The target is a recombinase family protein from Bacillota, possibly a single domain of it: MRKYGYGRVSEKDQNEDRQLTTLREQGIPEEYTFFDEDSGKNFDRPEYQLLKRVMHEGDILFVKSINRFGRNKQDILKEWRWLIYAKIHVVVIDIPILDTRKYEEVIGQLIMDVVLQILKLACRRGT

The starting binder is a nanobody of 124 residues: QVQLQESGGGLVQAGDSLRLSCAASGRTSSIISMGWFRQAPGKEREFVAGIRFILDLTHYADFVKGRFTISRDNVKNTVYLQMNSLKPEDTAVYYCAAKTSSRGLTRLSSYAYWGQGTQVTVSS

Co-folded model of the target and the binder:
Amino acid sequence: MRKYGYGRVSEKDQNEDRQLTTLREQGIPEEYTFFDEDSGKNFDRPEYQLLKRVMHEGDILFVKSINRFGRNKQDILKEWRWLIYAKIHVVVIDIPILDTRKYEEVIGQLIMDVVLQILKLACRRGT
Amino acid sequence: QVQLQESGGGLVQAGDSLRLSCAASGRTSSIISMGWFRQAPGKEREFVAGIRFILDLTHYADFVKGRFTISRDNVKNTVYLQMNSLKPEDTAVYYCAAKTSSRGLTRLSSYAYWGQGTQVTVSS
């Protein structure tokens, strides 16, 4: 069982530093942390694709927030389901209920669907 | 605290091969990845190839198209770039770089340490 970290950064380095600090606090070594650049022009995620190739069943992927999986609900759900199907545990640090180690696969998918609906309502409040 | 020394550059003809080496010395235990960048005259420095030391995971720029191979010697902290089927467009100064952060392999700002560079010239 291995812990991995994933993040995405814009050209602003400050957001990357916060993600790195958060991942480090979870005990994830920097060599197991993968970062993509958010160019905004195309959605090219070479580090995420590499990460998907090396993770195995029983591994744990940590991200700070769910928007690291995609820019919209459909993409986020697609990647979440892929990870659950691959039997890779996912931990969303900012939303602890999204720790898939706590749930069976079906329940984990349902909880993500519910959380995404709640987050659409809450995003207006600066959450 | 980390010194990088490139070697193996030179003048070759189109279609030839070269092998670049980069030896890391000093406090090398903090290095998590190494990579090769190149800078042609009048152009910006660009990513060529990188290797993460964990699992020896490699990544290549699209223009490489399978012509170059990055590898390393775990014991010697040395990284190699095997360059095959060289083209005049590959003419540049090639820089070895090392990073100690988990930022992406292709970003210049990810790399804290740089070598002095080695010239590769490919004549037509």
């Amino acid at each position: 069982m291995r812990k991995y970290g994933y993040g995405r950064v814009s050209e602003k380095d400050q957001n990357e530093d916060r993600q790195l600090t958060t991942l480090r606090e979870q005990g994830i070594p920097e060599e197991y942390t993968f970062f993509d650049e958010d160019s905004g022009k195309n959605f090219d995620r070479p580090e995420y694709q590499l990460l998907k190739r090396v993770m195995h069943e029983g591994d744990i992927l940590f991200v700070k927030s769910i928007n690291r999986f995609g820019r919209n609900k459909q993409d986020i759900l697609k990647e979440w389901r892929w990870l659950i199907y691959a039997k890779i545990h996912v931990v969303v640090i900012d939303i602890p209920i999204l720790d898939t180690r706590k749930y069976e696969e079906v329940i984990g998918q349902l909880i993500m669907d519910v959380v995404l609906q709640i987050l659409k309502l809450a995003c207006r409040r600066g959450t | 605290q980390v010194q990088l020394q490139e070697s193996g550059g030179g003048l070759v003809q189109a279609g030839d091969s070269l092998r670049l080496s980069c030896a890391a010395s000093g406090r090398t235990s903090s290095i998590i990845s190494m990579g090769w960048f190149r800078q042609a005259p009048g152009k910006e420095r660009e990513f060529v190839a990188g290797i993460r030391f964990i699992l020896d995971l490699t990544h290549y720029a699209d223009f490489v198209k399978g012509r170059f191979t990055i590898s390393r010697d775990n014991v010697k902290n040395t990284v190699y770039l095997q360059m095959n089927s060289l083209k005049p467009e590959d003419t540049a100064v090639y820089y070895c770089a090392a990073k100690t952060s988990s930022r992406g392999l292709t970003r210049l700002s990810s790399y804290a340490y740089w070598g002095q560079g080695t010239q590769v010239t490919v004549s037509s």

The site combines the target's strands (including Thr33, Phe34, Phe35 and Glu37), loops (including Glu30, Glu31 and Tyr32) and helices (including Glu47, Leu50 and Val54). At the start, the binder's CDR1 rests on Glu31, CDR2 covers hydrophobic side chains and pairs with Glu47, and CDR3 forms salt bridges to Glu16 and Glu37. Numbering is sequential along each chain, not by an antibody scheme. Nothing here is measured: the structures are models, and every verdict on binding is a prediction drawn from them.

The first mutant changes isoleucine 32 to tyrosine and serine 33 to glycine, and it is a better predicted binder. The binder's Ile32 packs against the target's Glu31, whereas the larger ring covers Glu30 as well. Position 33 makes no lasting contact either way, but the binder's Ser102 gains a backbone hydrogen bond with the target's Phe35. Broader coverage plausibly helps, though neither replacement is tested alone. Both carry forward.

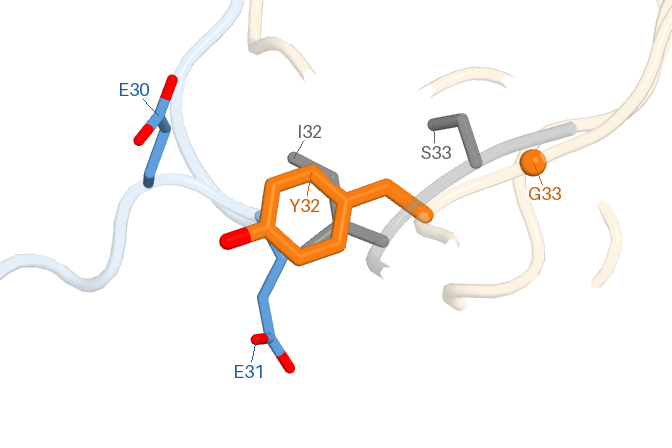
Isoleucine 32 to tyrosine and serine 33 to glycine near the target's Glu30 and Glu31, with old side chains gray, new ones orange and target residues blue. The close-ups each come from a single predicted structure, whose polar contacts are dashed; the text follows the consensus of the predictions, so the two can differ.

With leucine 55 to methionine and glycine 104 to lysine, computed binding falls far below the best design so far. The binder's Leu55 normally packs on the target's Val54, and Gly104 shares a backbone hydrogen bond with the target's Phe35. The mutant cannot be placed reliably, so its contacts are unknown, and either replacement could be responsible.

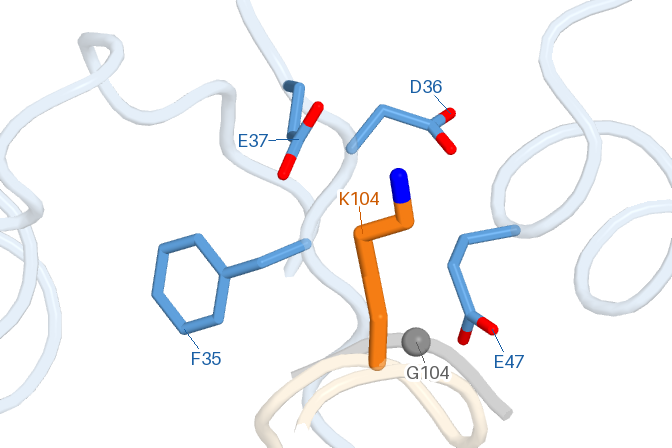
Glycine 104 to lysine, with the target's Phe35, Asp36, Glu37 and Glu47.

Changing serine 101 to glycine and serine 102 to tyrosine is predicted to be damaging. The binder's Ser101 only grazes the target's Glu30, but Ser102 fits against Glu30, Thr33 and Phe35. A ring may be too large there, or glycine may loosen the loop; the model offers no dependable arrangement to decide between them.

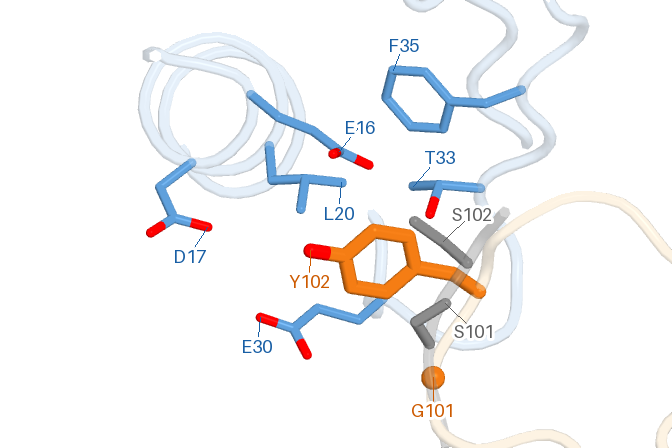
Serine 102 to tyrosine and serine 101 to glycine, with the target's Glu16, Leu20, Glu30, Thr33 and Phe35.

A mutant combining tyrosine 32 to methionine, serine 102 to arginine and leucine 105 to phenylalanine scores far below the best design so far. It alters the ring over the target's Glu30 and Glu31, the serine beside Phe35, and a residue whose backbone bonds to Glu47. No clear binding mode emerges. Arginine may seem suited to an acidic site, but a favorable charge still needs room.

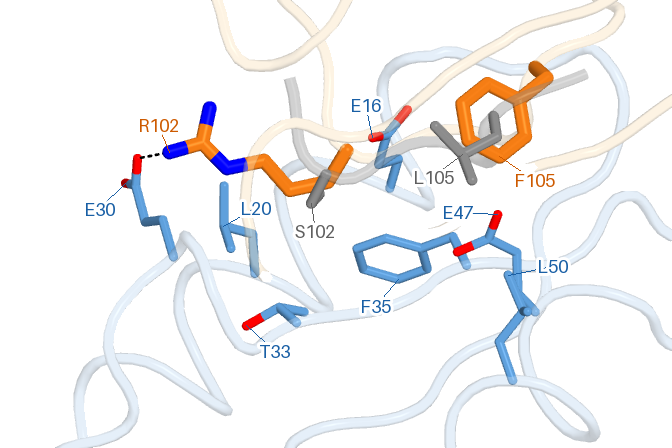
Serine 102 to arginine and leucine 105 to phenylalanine, with the target's Glu30, Thr33, Phe35, Glu47 and Leu50.

Glycine 104 to glutamine, on its own, is predicted to destabilize the complex, and the binder's position becomes uncertain. Glycine allows close approach and backbone angles that other residues resist. Either property could underlie its hydrogen bond with the target's Phe35, which would explain why adding a side chain is costly.

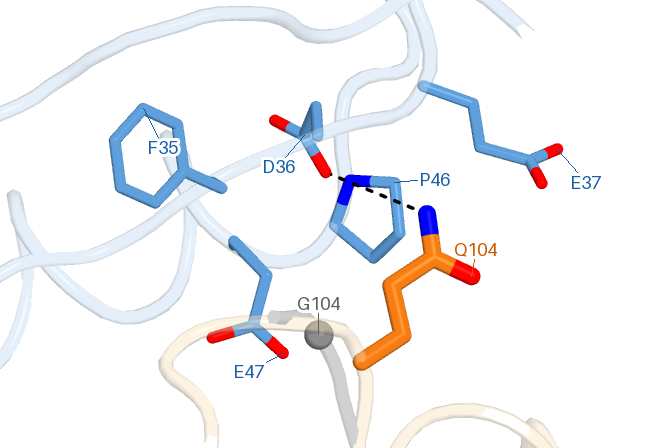
Glycine 104 to glutamine, with the target's Phe35, Asp36, Glu37, Pro46 and Glu47.

Serine 29 to phenylalanine with serine 101 to asparagine leaves computed binding about level. The binder's position 29 has no persistent contact before or after, and Asn101 merely brushes the target's Glu16 in addition to Glu30. Such peripheral residues probably contribute little here. Neither replacement is kept.

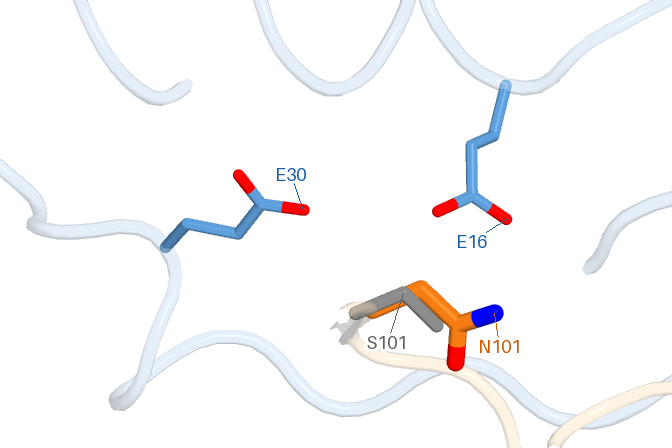
Serine 101 to asparagine, with the target's Glu16 and Glu30.

Arginine 107 to asparagine and serine 109 to threonine are predicted to be tolerated, with little change. The binder's Asn107 still packs on the target's Glu37 and exchanges the salt bridge for a hydrogen bond, while position 109 remains without a steady partner. A neutral donor apparently serves about as well as a charge. The best design so far retains arginine and serine.

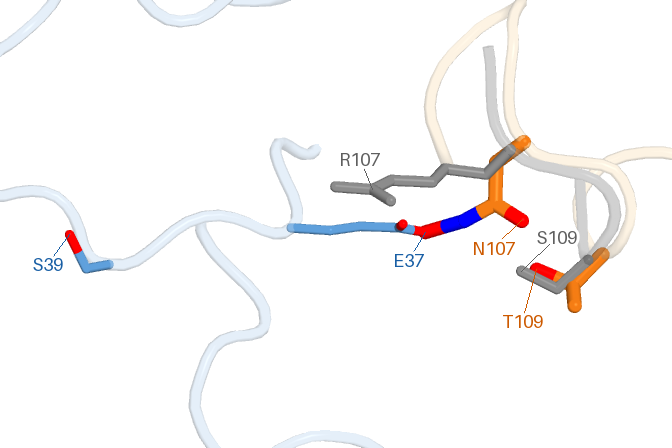
Arginine 107 to asparagine and serine 109 to threonine, with the target's Glu37 and Ser39.

Computed binding goes down sharply with arginine 52 to histidine and glycine 104 to phenylalanine. The binder's Arg52 bonds to the target's Thr33 backbone, lies against Phe34 and forms a salt bridge with Glu47. Histidine is shorter and mostly neutral, and phenylalanine adds bulk where glutamine already fares poorly. Both are plausible causes, but no trustworthy pose is found.

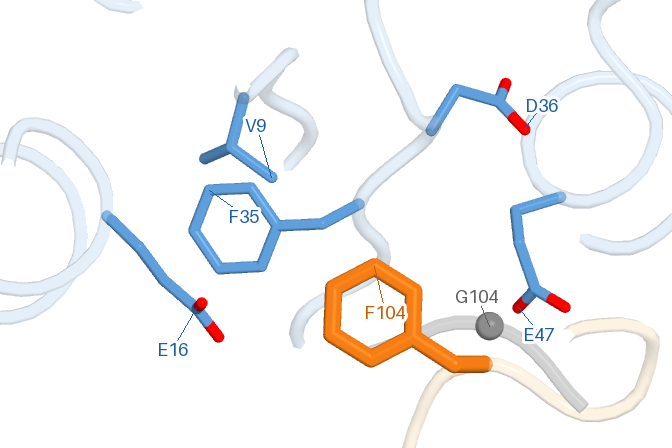
Glycine 104 to phenylalanine, with the target's Val9, Glu16, Phe35, Asp36 and Glu47.

Leucine 55 to aspartate together with glycine 104 to aspartate gives a much poorer predicted binder, with no settled placement. The first would put a charge against the target's hydrophobic Val54. The second again removes the glycine beside the target's Phe35 and adds negative charge near an acidic surface.

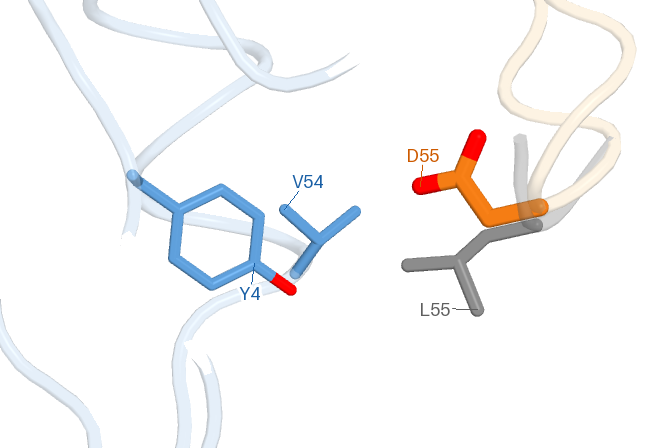
Leucine 55 to aspartate, with the mutant laid onto the earlier design's pose beside the target's Tyr4 and Val54.

The mutant with serine 29 to phenylalanine, tyrosine 32 to leucine and arginine 52 to alanine scores below the best design so far. Its contacts cannot be read with confidence. Alanine cannot form a salt bridge with the target's Glu47, and leucine offers less surface to Glu30 and Glu31. These are likelier causes than the binder's Phe29, which appeared earlier in a neutral mutant.

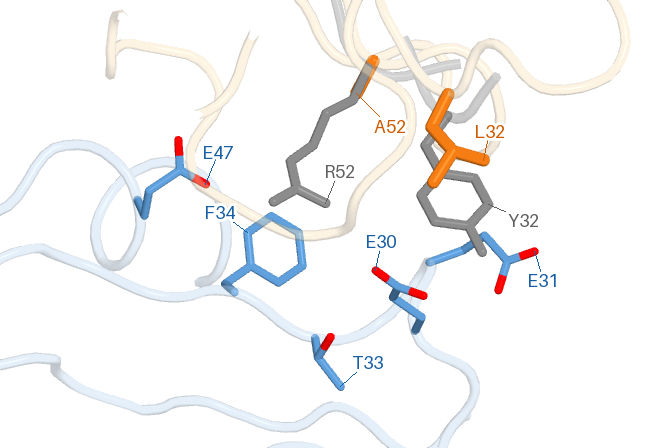
Arginine 52 to alanine and tyrosine 32 to leucine, with the target's Glu30, Glu31, Thr33, Phe34 and Glu47.

Isoleucine 54 to alanine with leucine 105 to phenylalanine is predicted to stabilize the complex. The binder's Ala54 still packs on the target's Glu31 and Tyr32, and neighboring Leu55 now reaches the target's Tyr4 and Tyr32. Phe105 packs on the target's Leu50, where leucine instead made a backbone bond to Glu47. The binder's Ser102 gains a hydrogen bond to the target's Glu30 backbone, while Thr58 loses one to Arg53. Added hydrophobic packing may explain the gain, though the credit cannot be divided. Both replacements are kept.

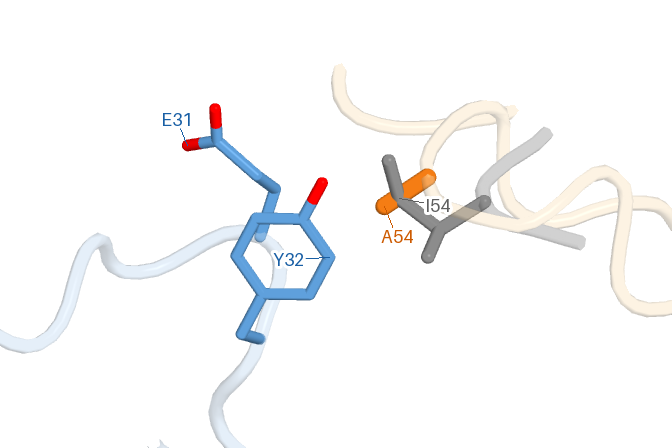
Isoleucine 54 to alanine, with the target's Glu31 and Tyr32.

Alanine 54 to glutamate, serine 102 to isoleucine and arginine 107 to lysine are together predicted to be severely damaging. The model no longer docks the binder convincingly. Glutamate would face the like-charged Glu31 of the target, and isoleucine lacks the hydroxyl that bonds to Glu30. Lysine preserves the charge that pairs with the target's Glu11 and Glu37, so it seems the mildest change.

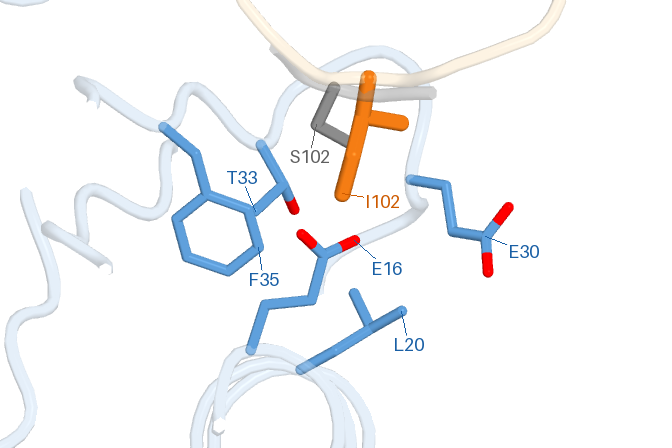
Serine 102 to isoleucine, with the target's Glu16, Leu20, Glu30, Thr33 and Phe35.

With arginine 52 to methionine and arginine 103 to threonine, computed binding drops steeply and the pose is unresolved. Methionine cannot pair with the target's Glu47. The binder's Arg103 reaches the target's Val9, Ser10, Glu11 and Glu16, a span that threonine is probably too short to cover.

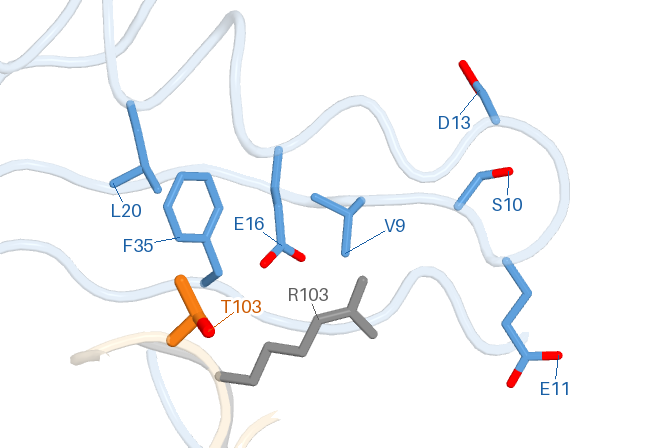
Arginine 103 to threonine, with the target's Val9, Ser10, Glu11, Glu16, Leu20 and Phe35.

Leucine 55 to phenylalanine and leucine 57 to proline make a far poorer predicted binder. The binder's Leu55 nestles among the target's Arg2, Tyr4, Tyr32 and Val54, and Leu57 lies on Phe34 and Val54. A rigid ring may not fit and proline may distort CDR2, although the mutant's model is too uncertain to show either.

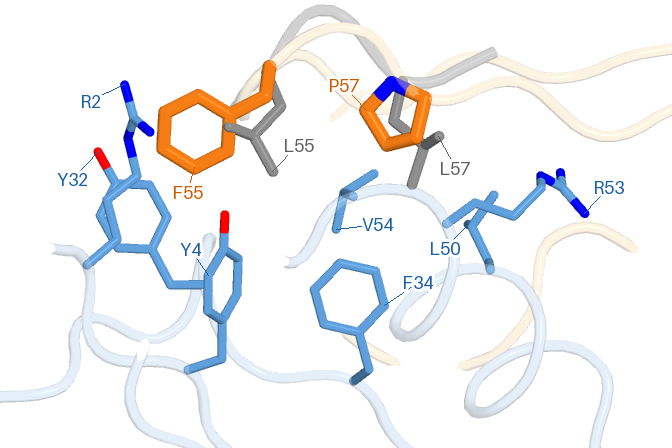
Leucine 55 to phenylalanine and leucine 57 to proline, with the target's Arg2, Tyr4, Tyr32, Phe34 and Val54.

Arginine 52 to lysine alone is predicted to destabilize the complex strongly. The binder's Lys52 keeps the contacts with the target's Thr33, Phe34 and Glu47, but loses the hydrogen bond to the Glu31 backbone. Farther away, the binder's Arg103 loses packing on the target's Val9 and Glu11 and its bond to Ser10. A conservative replacement can apparently unsettle another loop.

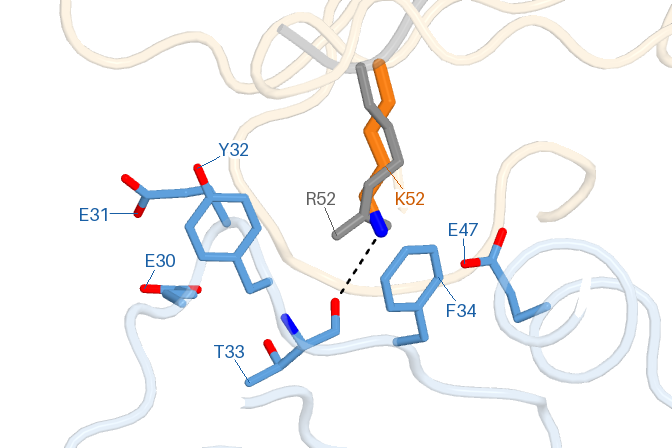
Arginine 52 to lysine, with the target's Glu31, Thr33, Phe34 and Glu47.

Threonine 106 to aspartate is predicted to be advantageous, and it joins the best design so far. Neither residue touches the target consistently. The binder's Ser102 even loses a hydrogen bond to the target's Glu30, and Arg103 loses packing on Glu11. The contacts do not explain this gain.

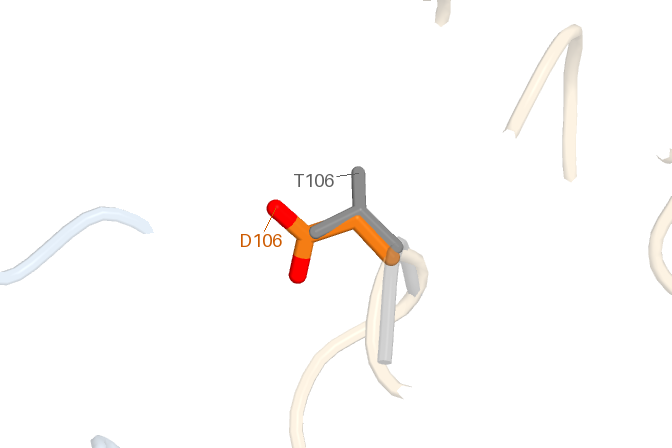
Threonine 106 to aspartate, with no target residue close enough to be drawn.

Computed binding goes up with arginine 52 to lysine, arginine 103 to tyrosine and phenylalanine 105 to glycine. The binder's Lys52 keeps the target's Phe34 and Glu47 but gives up its hydrogen bonds to the target's backbone. Tyr103 trades salt bridges to the target's Glu16 and Glu37 for packing on Leu20 and Phe35, while retaining Val9. Gly105 leaves the target's Leu50 and only skims Phe35 and Glu47. The binder's Tyr32 now bonds to the target's Thr33 backbone, and Ser101 to Glu30. Ser102 gains a bond from its backbone to the target's Glu30 but loses those to the Glu30, Thr33 and Phe35 backbones.

Lysine 52 was harmful alone, so its effect may depend on CDR3: the binder's Arg103, whose contacts it disturbed, is now gone. No single replacement can claim the gain, and all three are kept.

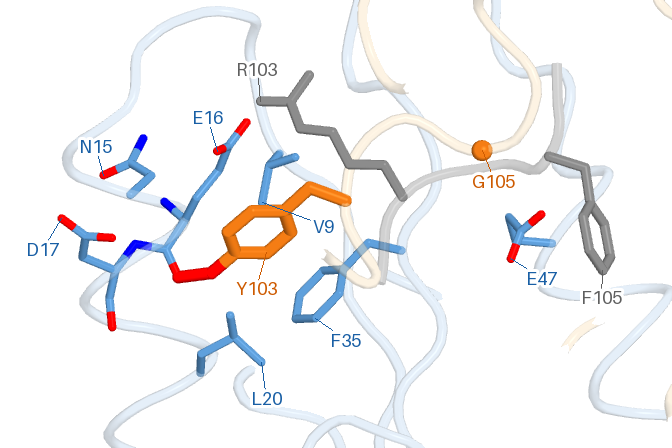
Arginine 103 to tyrosine and phenylalanine 105 to glycine, with the target's Val9, Glu16, Leu20, Phe35 and Glu47.

This mutant is the best design overall, a far better predicted binder than the start, with a moderately confident interface. It carries Tyr32, Gly33, Lys52, Ala54, Tyr103, Gly105 and Asp106 as its replacements: QVQLQESGGGLVQAGDSLRLSCAASGRTSSIYGMGWFRQAPGKEREFVAGIKFALDLTHYADFVKGRFTISRDNVKNTVYLQMNSLKPEDTAVYYCAAKTSSYGGDRLSSYAYWGQGTQVTVSS

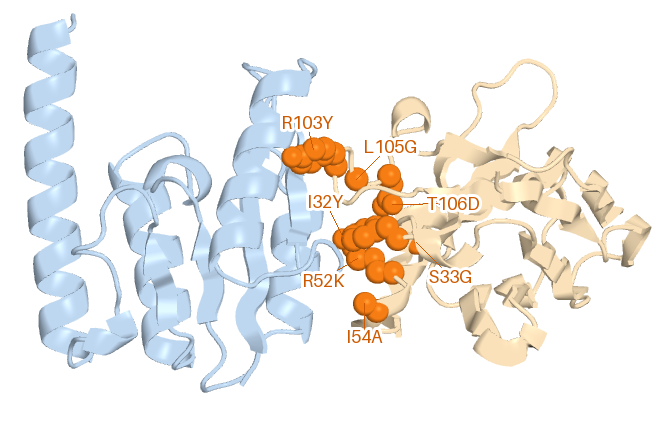
The final complex, with the target pale blue, the binder pale orange and side chains that differ from the start as orange spheres.

For this target, the predictions favor hydrophobic packing bordered by polar contacts. In CDR1, they favor tyrosine at 32 over the target's Glu30 and Glu31. In CDR2, they favor a long, positive side chain at 52 for the target's Phe34 and Glu47, with lysine succeeding only alongside CDR3 changes. Alanine suffices at 54, and leucines at 55 and 57 cover the patch formed by the target's Tyr4, Tyr32, Phe34, Leu50 and Val54.

In CDR3, they favor a small hydrogen-bonding serine at 102, tyrosine at 103 against the target's Val9, Leu20 and Phe35, glycine at 104, and a hydrogen-bond donor at 107 for the target's Glu37. Position 105 accepts very different sizes depending on context. Aspartate at 106 is favored without a clear reason, despite ending up near the like-charged Glu47 of the target.

The predictions argue against a side chain at binder position 104. They also discourage bulk at 102, loss of the charge at 52, acids at 54 or 55 and proline at 57, although these were tried only in combination with other replacements.